Designing a minibinder against an ABM domain protein

An arginine, long and positively charged, stands on one helix of the target, an ABM domain-containing protein from the Terrabacteria group. Beside it, a largely nonpolar surface runs into a proline-rich loop. The structures and outcomes here are all computed predictions, and no binding has been measured.

Target: MYARITVLEWKMGQKHEGMEEMLQLLRDRIVPTAKLQQGFKGFLGLLDRREGKAMAITLWEMETDLQASEVSGYYRAQLAELVPLSDLYTTPPYREVYEVIVQE

Starting binder, 67 residues: SIWKELTEEAQEILRKDPESNRKDFEELLEEAKEVAEELAEAGDDEEFSKVAQLIEWLEYFYKEEFN

Computed backbone of the complex, before any changes:
Amino acid sequence: MYARITVLEWKMGQKHEGMEEMLQLLRDRIVPTAKLQQGFKGFLGLLDRREGKAMAITLWEMETDLQASEVSGYYRAQLAELVPLSDLYTTPPYREVYEVIVQE
Amino acid sequence: SIWKELTEEAQEILRKDPESNRKDFEELLEEAKEVAEELAEAGDDEEFSKVAQLIEWLEYFYKEEFN
């Protein structure tokens, strides 16, 4: 099982607005589309309200499923959903990939 | 606003296959930079800041896709 983590950080003073728009985007567009992807196993949205930092974690059955989600353009299309919010964040979103070694 | 028009165009380009959209992406980057220069000359600091941020995002995505 593999995880992709997408990280976002809000500008100071924009934490509330960035968070609400992100939650709406996750519920209405990001999560529904993720559920349709081959090998998708789950989604975790994590939020640090004090630091204005969020992580979207997608879980994939196989590494090849995660890779296919990038090659097909699915992940790029998800990132495109964030572009209208670009003035609320400190940096572009970035990704990290991990093998899941423990899940309980 | 011109920033909203640029963000909508960016979304459409980013949804496409990188190999078919590289030229459009480069043209969008050039357009956004020209718009930023015009906004700076006009003294529209808020719109300039938004377009400058969008350019930073677009350059990041361009490097991820083509470099």

That arginine is the target's Arg76. The binder meets the site with helix 1, the loop after it and helix 3. Each variant is built on the running best, initially this starting design, and compared with it. Mutations are always in the binder.

Does Leu54 to Asn strengthen or weaken the complex?

Prediction: It weakens it greatly. Leu54, in helix 3, only grazes the target's Val83 and Ser86, yet the variant cannot be placed reliably. The leucine may support the binder's own packing.

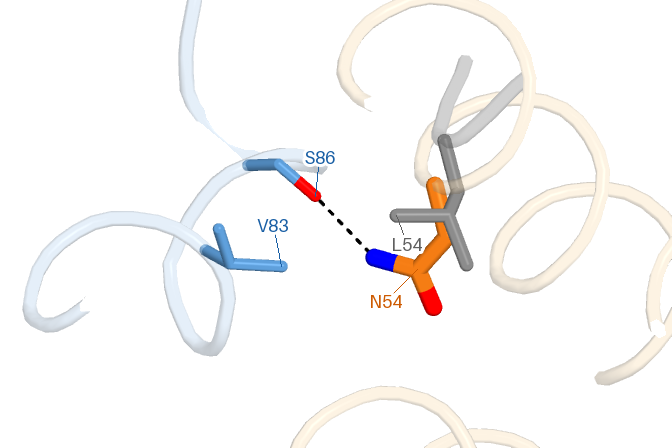
Leu54 to Asn near the target's Val83 and Ser86, with the old side chain gray, the new one orange and target residues blue. These views use one predicted model apiece and draw its polar contacts as dashes; the text goes by what most predictions agree on, which may be fewer bonds.

Would you keep the Pro18 to Ile variant or drop it?

Prediction: Drop it; binding suffers. This loop proline rests against the target's Arg76. With isoleucine no dependable arrangement emerges, leaving the cause unclear.

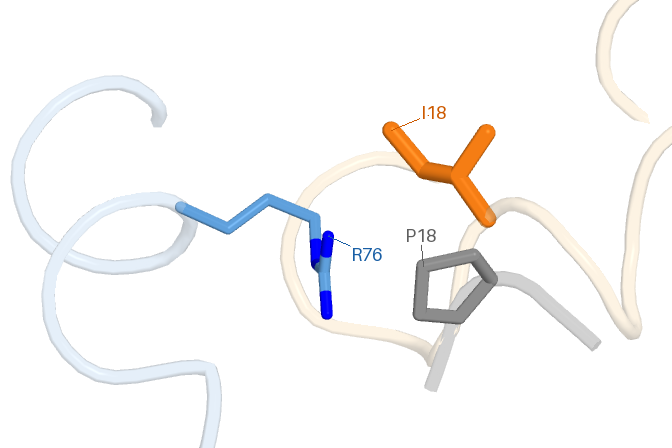
Pro18 to Ile beside the target's Arg76.

Can you tell me whether binding gets worse or better with Leu54 to Glu?

Prediction: Much worse, most likely, and the binder's placement is uncertain. Like asparagine, glutamate probably suits the nonpolar surroundings of the target's Val83 poorly.

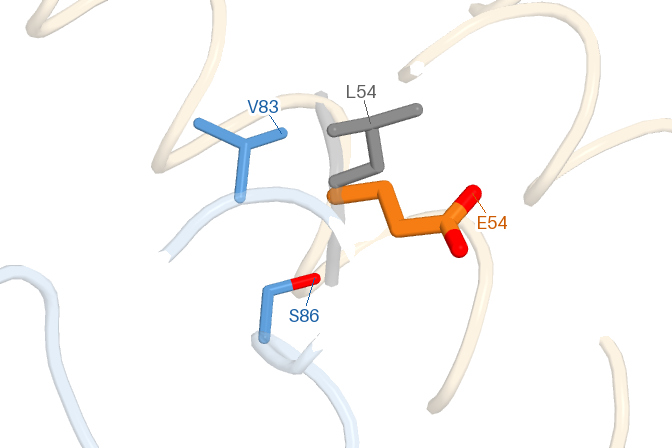
Leu54 to Glu near the target's Val83 and Ser86.

Is Leu14 to Ala tolerated without loss of affinity?

Prediction: No, affinity is lost. Leu14, in helix 1, lies against the target's Arg76 and Ala80, and its backbone hydrogen-bonds to Arg76. The variant finds no convincing fit, perhaps because alanine leaves a gap.

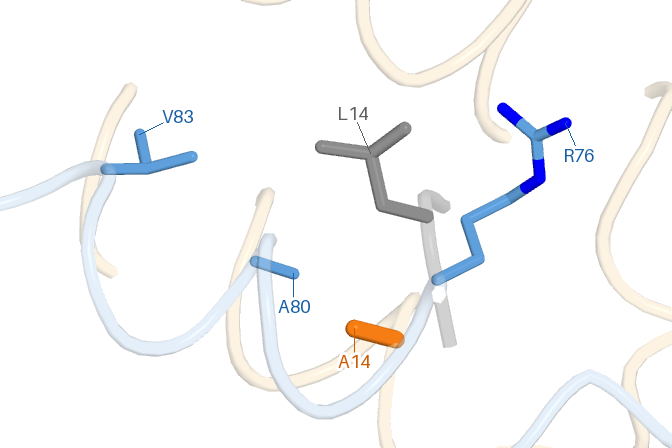
Leu14 to Ala with the target's Arg76, Ala80 and Val83.

Does Trp57 to Val strengthen or weaken the complex?

Prediction: It weakens it. From helix 3, Trp57 covers the target's Leu82, Val83, Ser86, Tyr89, Thr91, Pro92 and Pro93. Valine is probably too small for that surface, and the docking becomes uncertain.

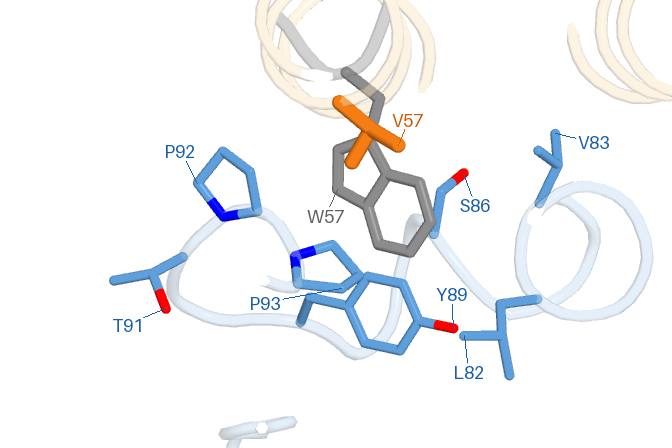
Trp57 to Val among the target's Leu82, Val83, Tyr89 and Pro93.

Would you keep or drop a variant with Thr7 to Val, Glu65 to Phe and Phe66 to Tyr?

Prediction: Keep it; binding improves greatly, making this the running best. In helix 1, Val7 adds the target's Pro84 to the threonine's contact with Val83. In helix 3, Phe65 gives up a salt bridge to the target's Arg76 but still lies against it and reaches Leu79. Position 66 has no stable contact before or after. Wider nonpolar packing may explain the gain, though no single mutation can be credited.

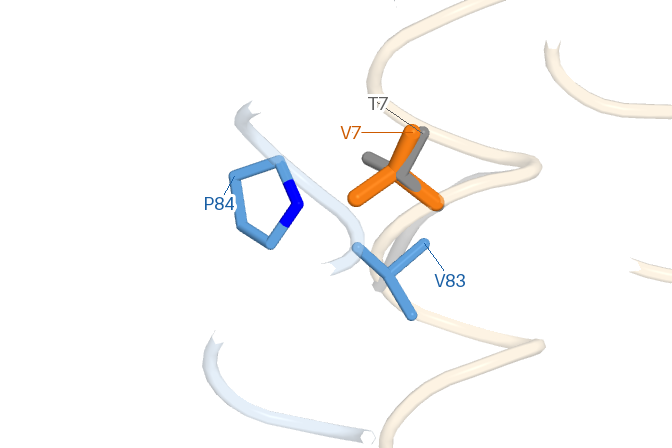
Thr7 to Val beside the target's Val83 and Pro84.

Does binding get worse or better with Lys50 to His, Gln53 to Glu and Phe61 to Ile?

Prediction: Much worse, most likely. In helix 3, His50 gains a hydrogen bond to the target's Asp87, and Glu53 a salt bridge to the target's Lys11. But Ile61 loses the phenylalanine's packing on the target's Leu79 and Pro93, and the binder's Leu14 loses its backbone bond to Arg76. These losses may outweigh the gains.

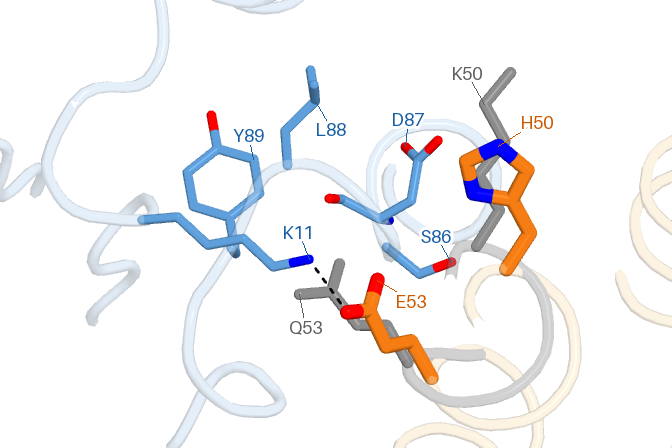
Gln53 to Glu and Lys50 to His near the target's Lys11 and Asp87.

Is Leu54 to Glu tolerated in the present running best?

Prediction: No, much affinity is lost, again without a reliable placement. The leucine's light touch on the target's Val83 and Ser86 seems to understate its role.

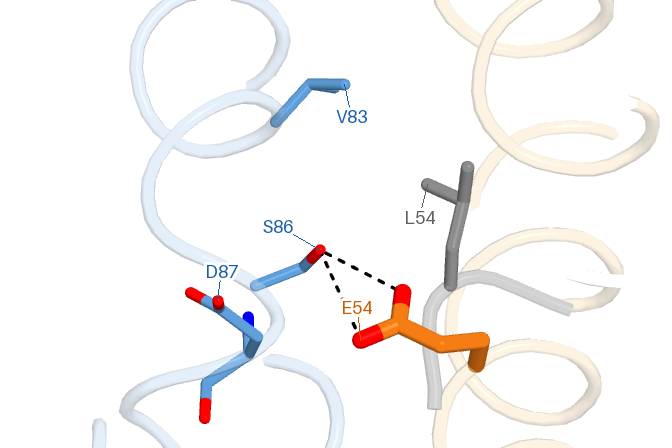
Leu54 to Glu near the target's Val83, Ser86 and Asp87.

Does Arg15 to Lys strengthen or weaken the complex?

Prediction: It does neither, so the running best stays. At this helix 1 position, lysine adds packing on the target's Ala77 and Ala80. It keeps both the salt bridge to Glu81 and the like charge near Arg29, so the electrostatics probably change little.

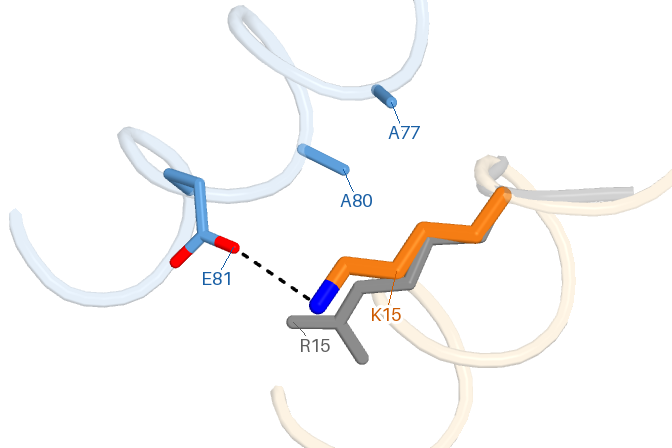
Arg15 to Lys with the target's Ala77, Ala80 and Glu81.

Would you keep or drop a variant with Gln11 to Leu, Gln53 to Arg and Glu56 to Tyr?

Prediction: Drop it; binding suffers. Leu11, in helix 1, cannot make the glutamine's hydrogen bond to the target's Ala80 backbone. Arg53 bonds to the target's backbone at Asp87 and Tyr89 but brings positive charge near its Lys11. Tyr56, in helix 3, settles on the target's Pro92. The lost bond or the repulsion could be responsible.

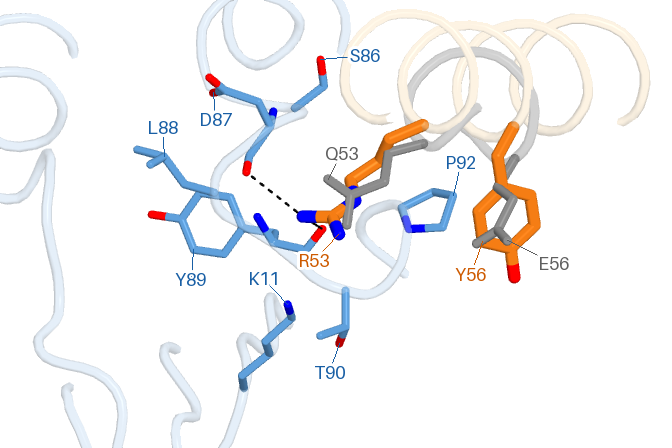
Gln53 to Arg and Glu56 to Tyr near the target's Lys11, Asp87, Tyr89 and Pro92.

Can you tell me whether binding gets worse or better with Lys16 to Ala?

Prediction: Better, most likely, and this becomes the running best. The loop's backbone hydrogen bond to the target's Arg76 survives, and no new contact accounts for the gain. Removing a positive charge near that arginine may help.

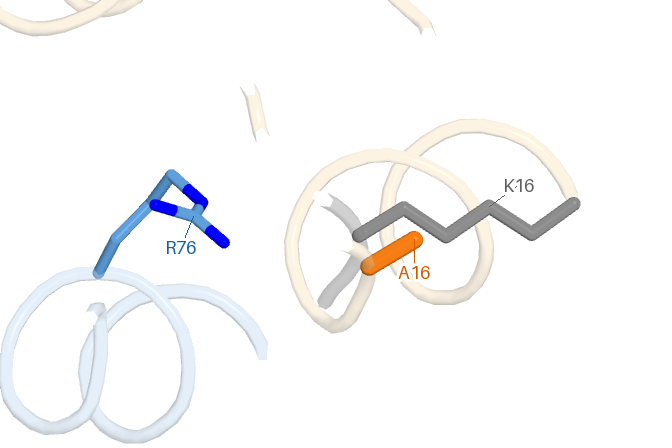
Lys16 to Ala beside the target's Arg76.

Are Lys50 to Asn, Trp57 to Leu and Glu64 to Lys tolerated together?

Prediction: No, much affinity is lost, and no trustworthy complex forms. Lys50 rests on the target's Asp87, and Glu64, also in helix 3, pairs with the target's Arg95. Reversing that charge and shrinking Trp57 are both plausible causes.

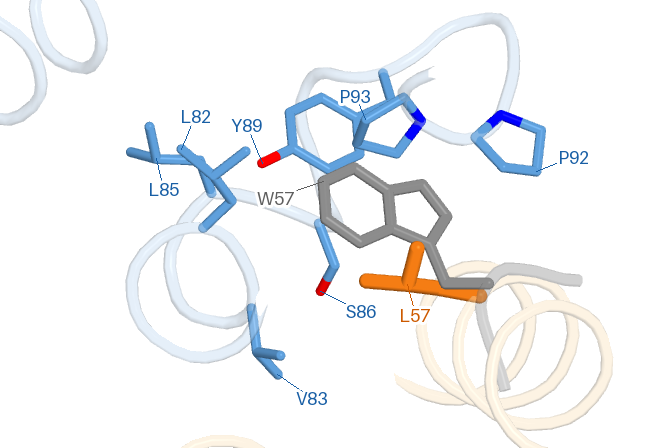
Trp57 to Leu among the target's Leu82, Val83, Tyr89 and Pro93.

Does Gln11 to Asn strengthen or weaken the complex?

Prediction: It weakens it greatly. Asparagine keeps the hydrogen bond to the target's Ala80 backbone but no longer lies against Pro84. Glutamine's extra length apparently lets it do both.

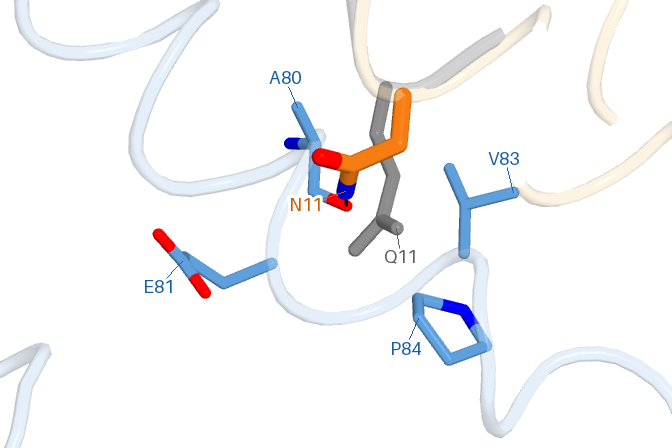
Gln11 to Asn with the target's Ala80 and Pro84.

Would you keep or drop a variant with Pro18 to Asp, Gln53 to Leu and Leu54 to His?

Prediction: Drop it; binding suffers badly. Asp18 loses contact with the target's Arg76, and Leu53 trades a hydrogen bond to the target's Thr90 backbone for packing on Asp87. His54 only brushes the target, as leucine does. Earlier results make it a suspect, though its effect is not isolated.

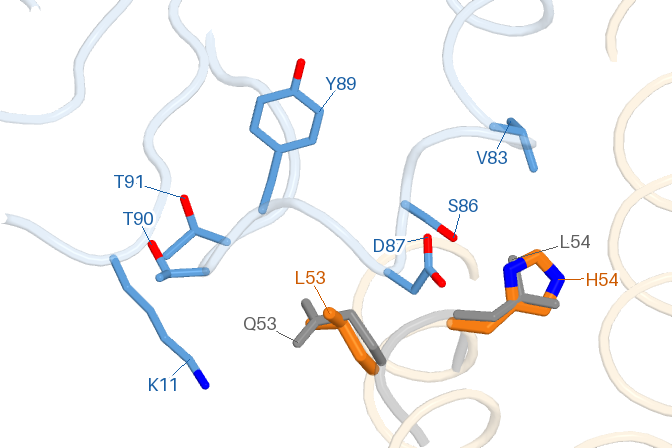
Gln53 to Leu and Leu54 to His near the target's Val83, Asp87 and Thr90.

Does binding get worse or better with Trp3 to Arg?

Prediction: Better, most likely, giving a new running best. Early in helix 1, tryptophan simply rests on the target's Pro84 and Asp87. Arginine forms a salt bridge with Asp87 and hydrogen-bonds to Ser86 and the Pro84 backbone, which seems a closer match for this polar edge.

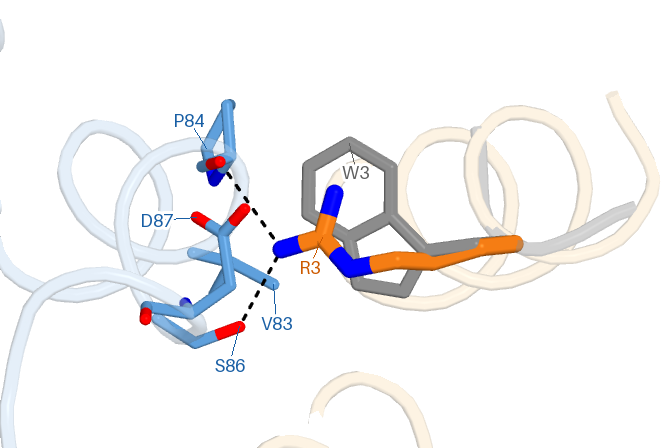
Trp3 to Arg with the target's Pro84, Ser86 and Asp87.

Are Val7 to Thr, Ser49 to Ala and Glu56 to Ile tolerated together?

Prediction: Yes, with affinity about unchanged, so the running best stays. Thr7 keeps valine's contacts with the target's Val83 and Pro84, and position 49, in helix 3, has no lasting contact. Ile56 gains packing on the target's Pro92, while the binder's Arg3 loses its hydrogen bonds to Pro84 and Ser86. These effects may cancel.

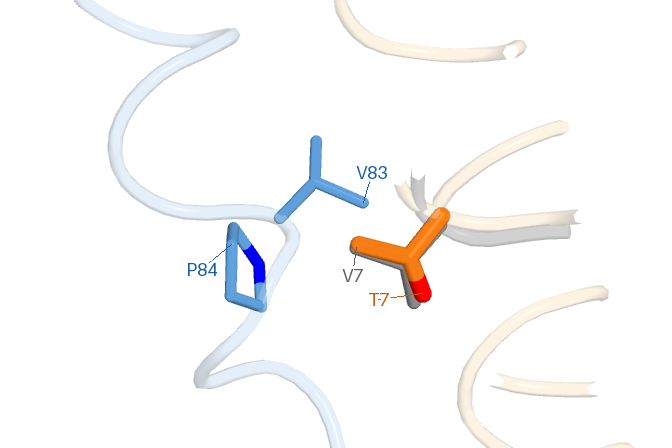
Val7 to Thr beside the target's Val83 and Pro84.

Does Arg15 to Tyr strengthen or weaken the complex?

Prediction: It does neither, and is not carried forward. Tyrosine replaces the salt bridge to the target's Glu81 with a hydrogen bond, lies on Ala77 and Ala80, and removes the like charge near Arg29. The trade appears even.

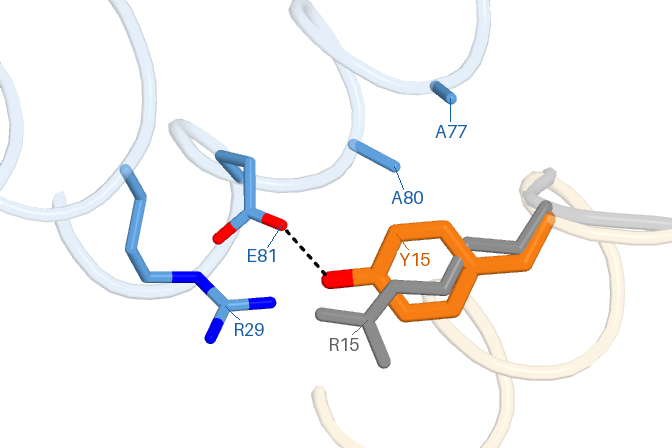
Arg15 to Tyr with the target's Arg29, Ala77, Ala80 and Glu81.

Would you keep or drop a variant with Pro18 to Lys, Phe48 to Ser and Glu56 to Lys?

Prediction: Keep it as the running best; binding improves. Lys18 loses the proline's contact with the target's Arg76, position 48 in helix 3 has no regular contact, and Lys56 only skims the target's Pro92. Elsewhere, the binder's Phe65 now reaches the target's Tyr75, and Tyr66 reaches Arg76, so the benefit may be indirect.

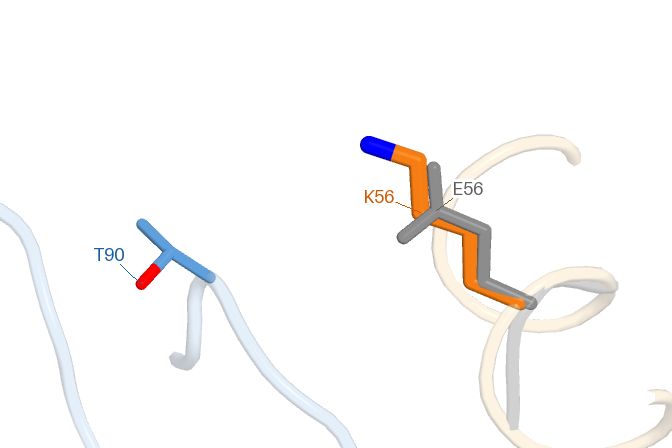
Glu56 to Lys near the target's Thr90.

Can you tell me whether binding gets worse or better with Arg3 to Phe, Gln53 to Asp and Tyr60 to Phe?

Prediction: Worse, most likely. Phe3 loses arginine's salt bridge and hydrogen bonds. Asp53 pairs with the target's Lys11 but gives up a bond to the Tyr89 backbone. Phe60, in helix 3, stays on the target's Pro92 and exchanges Tyr94 for Leu79 and Pro93. Losing Arg3 is a plausible cause, given its earlier benefit.

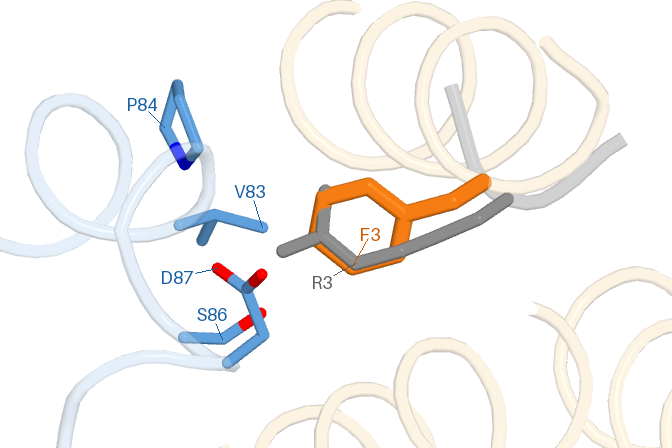
Arg3 to Phe with the target's Pro84, Ser86 and Asp87.

The best design overall, predicted to bind far better than the start, carries Trp3 to Arg, Thr7 to Val, Lys16 to Ala, Pro18 to Lys, Phe48 to Ser, Glu56 to Lys, Glu65 to Phe and Phe66 to Tyr.

Final binder: SIRKELVEEAQEILRADKESNRKDFEELLEEAKEVAEELAEAGDDEESSKVAQLIKWLEYFYKEFYN

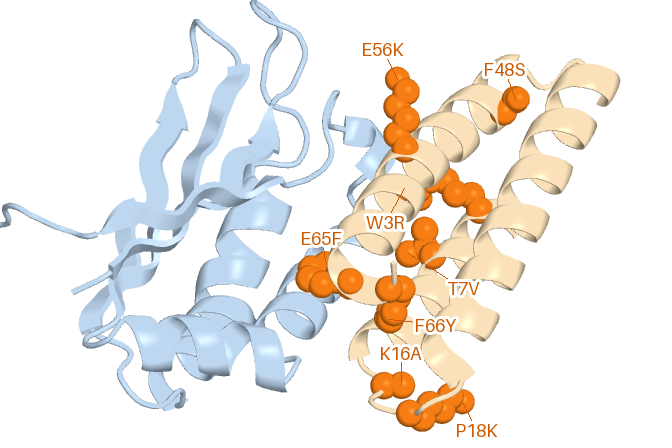
The final complex, with the target pale blue, the binder pale orange and side chains that differ from the start as orange spheres.

What does this target want from a binder?

The predictions favor large nonpolar side chains at the center: Trp57 across the target's surface from Leu82 to Pro93, Leu14 against Arg76 and Ala80, and Leu54 near Val83. Aromatic rings at binder positions 61, 65 and 66 cover the target's Leu79 and Arg76 region, though none is tested alone.

Around the edge, they favor Arg3 facing the target's Asp87, Gln11 spanning Ala80 and Pro84, and alanine over lysine at position 16. The best design also keeps Gln53 by the target's loop and Glu64 paired with Arg95. Position 15 accepts arginine, lysine or tyrosine.

The predictions argue against shortening binder residues 11, 14 or 57 and against polar side chains at 54. They also caution against counting on a new salt bridge, since both variants that pair position 53 with the target's Lys11 fare worse.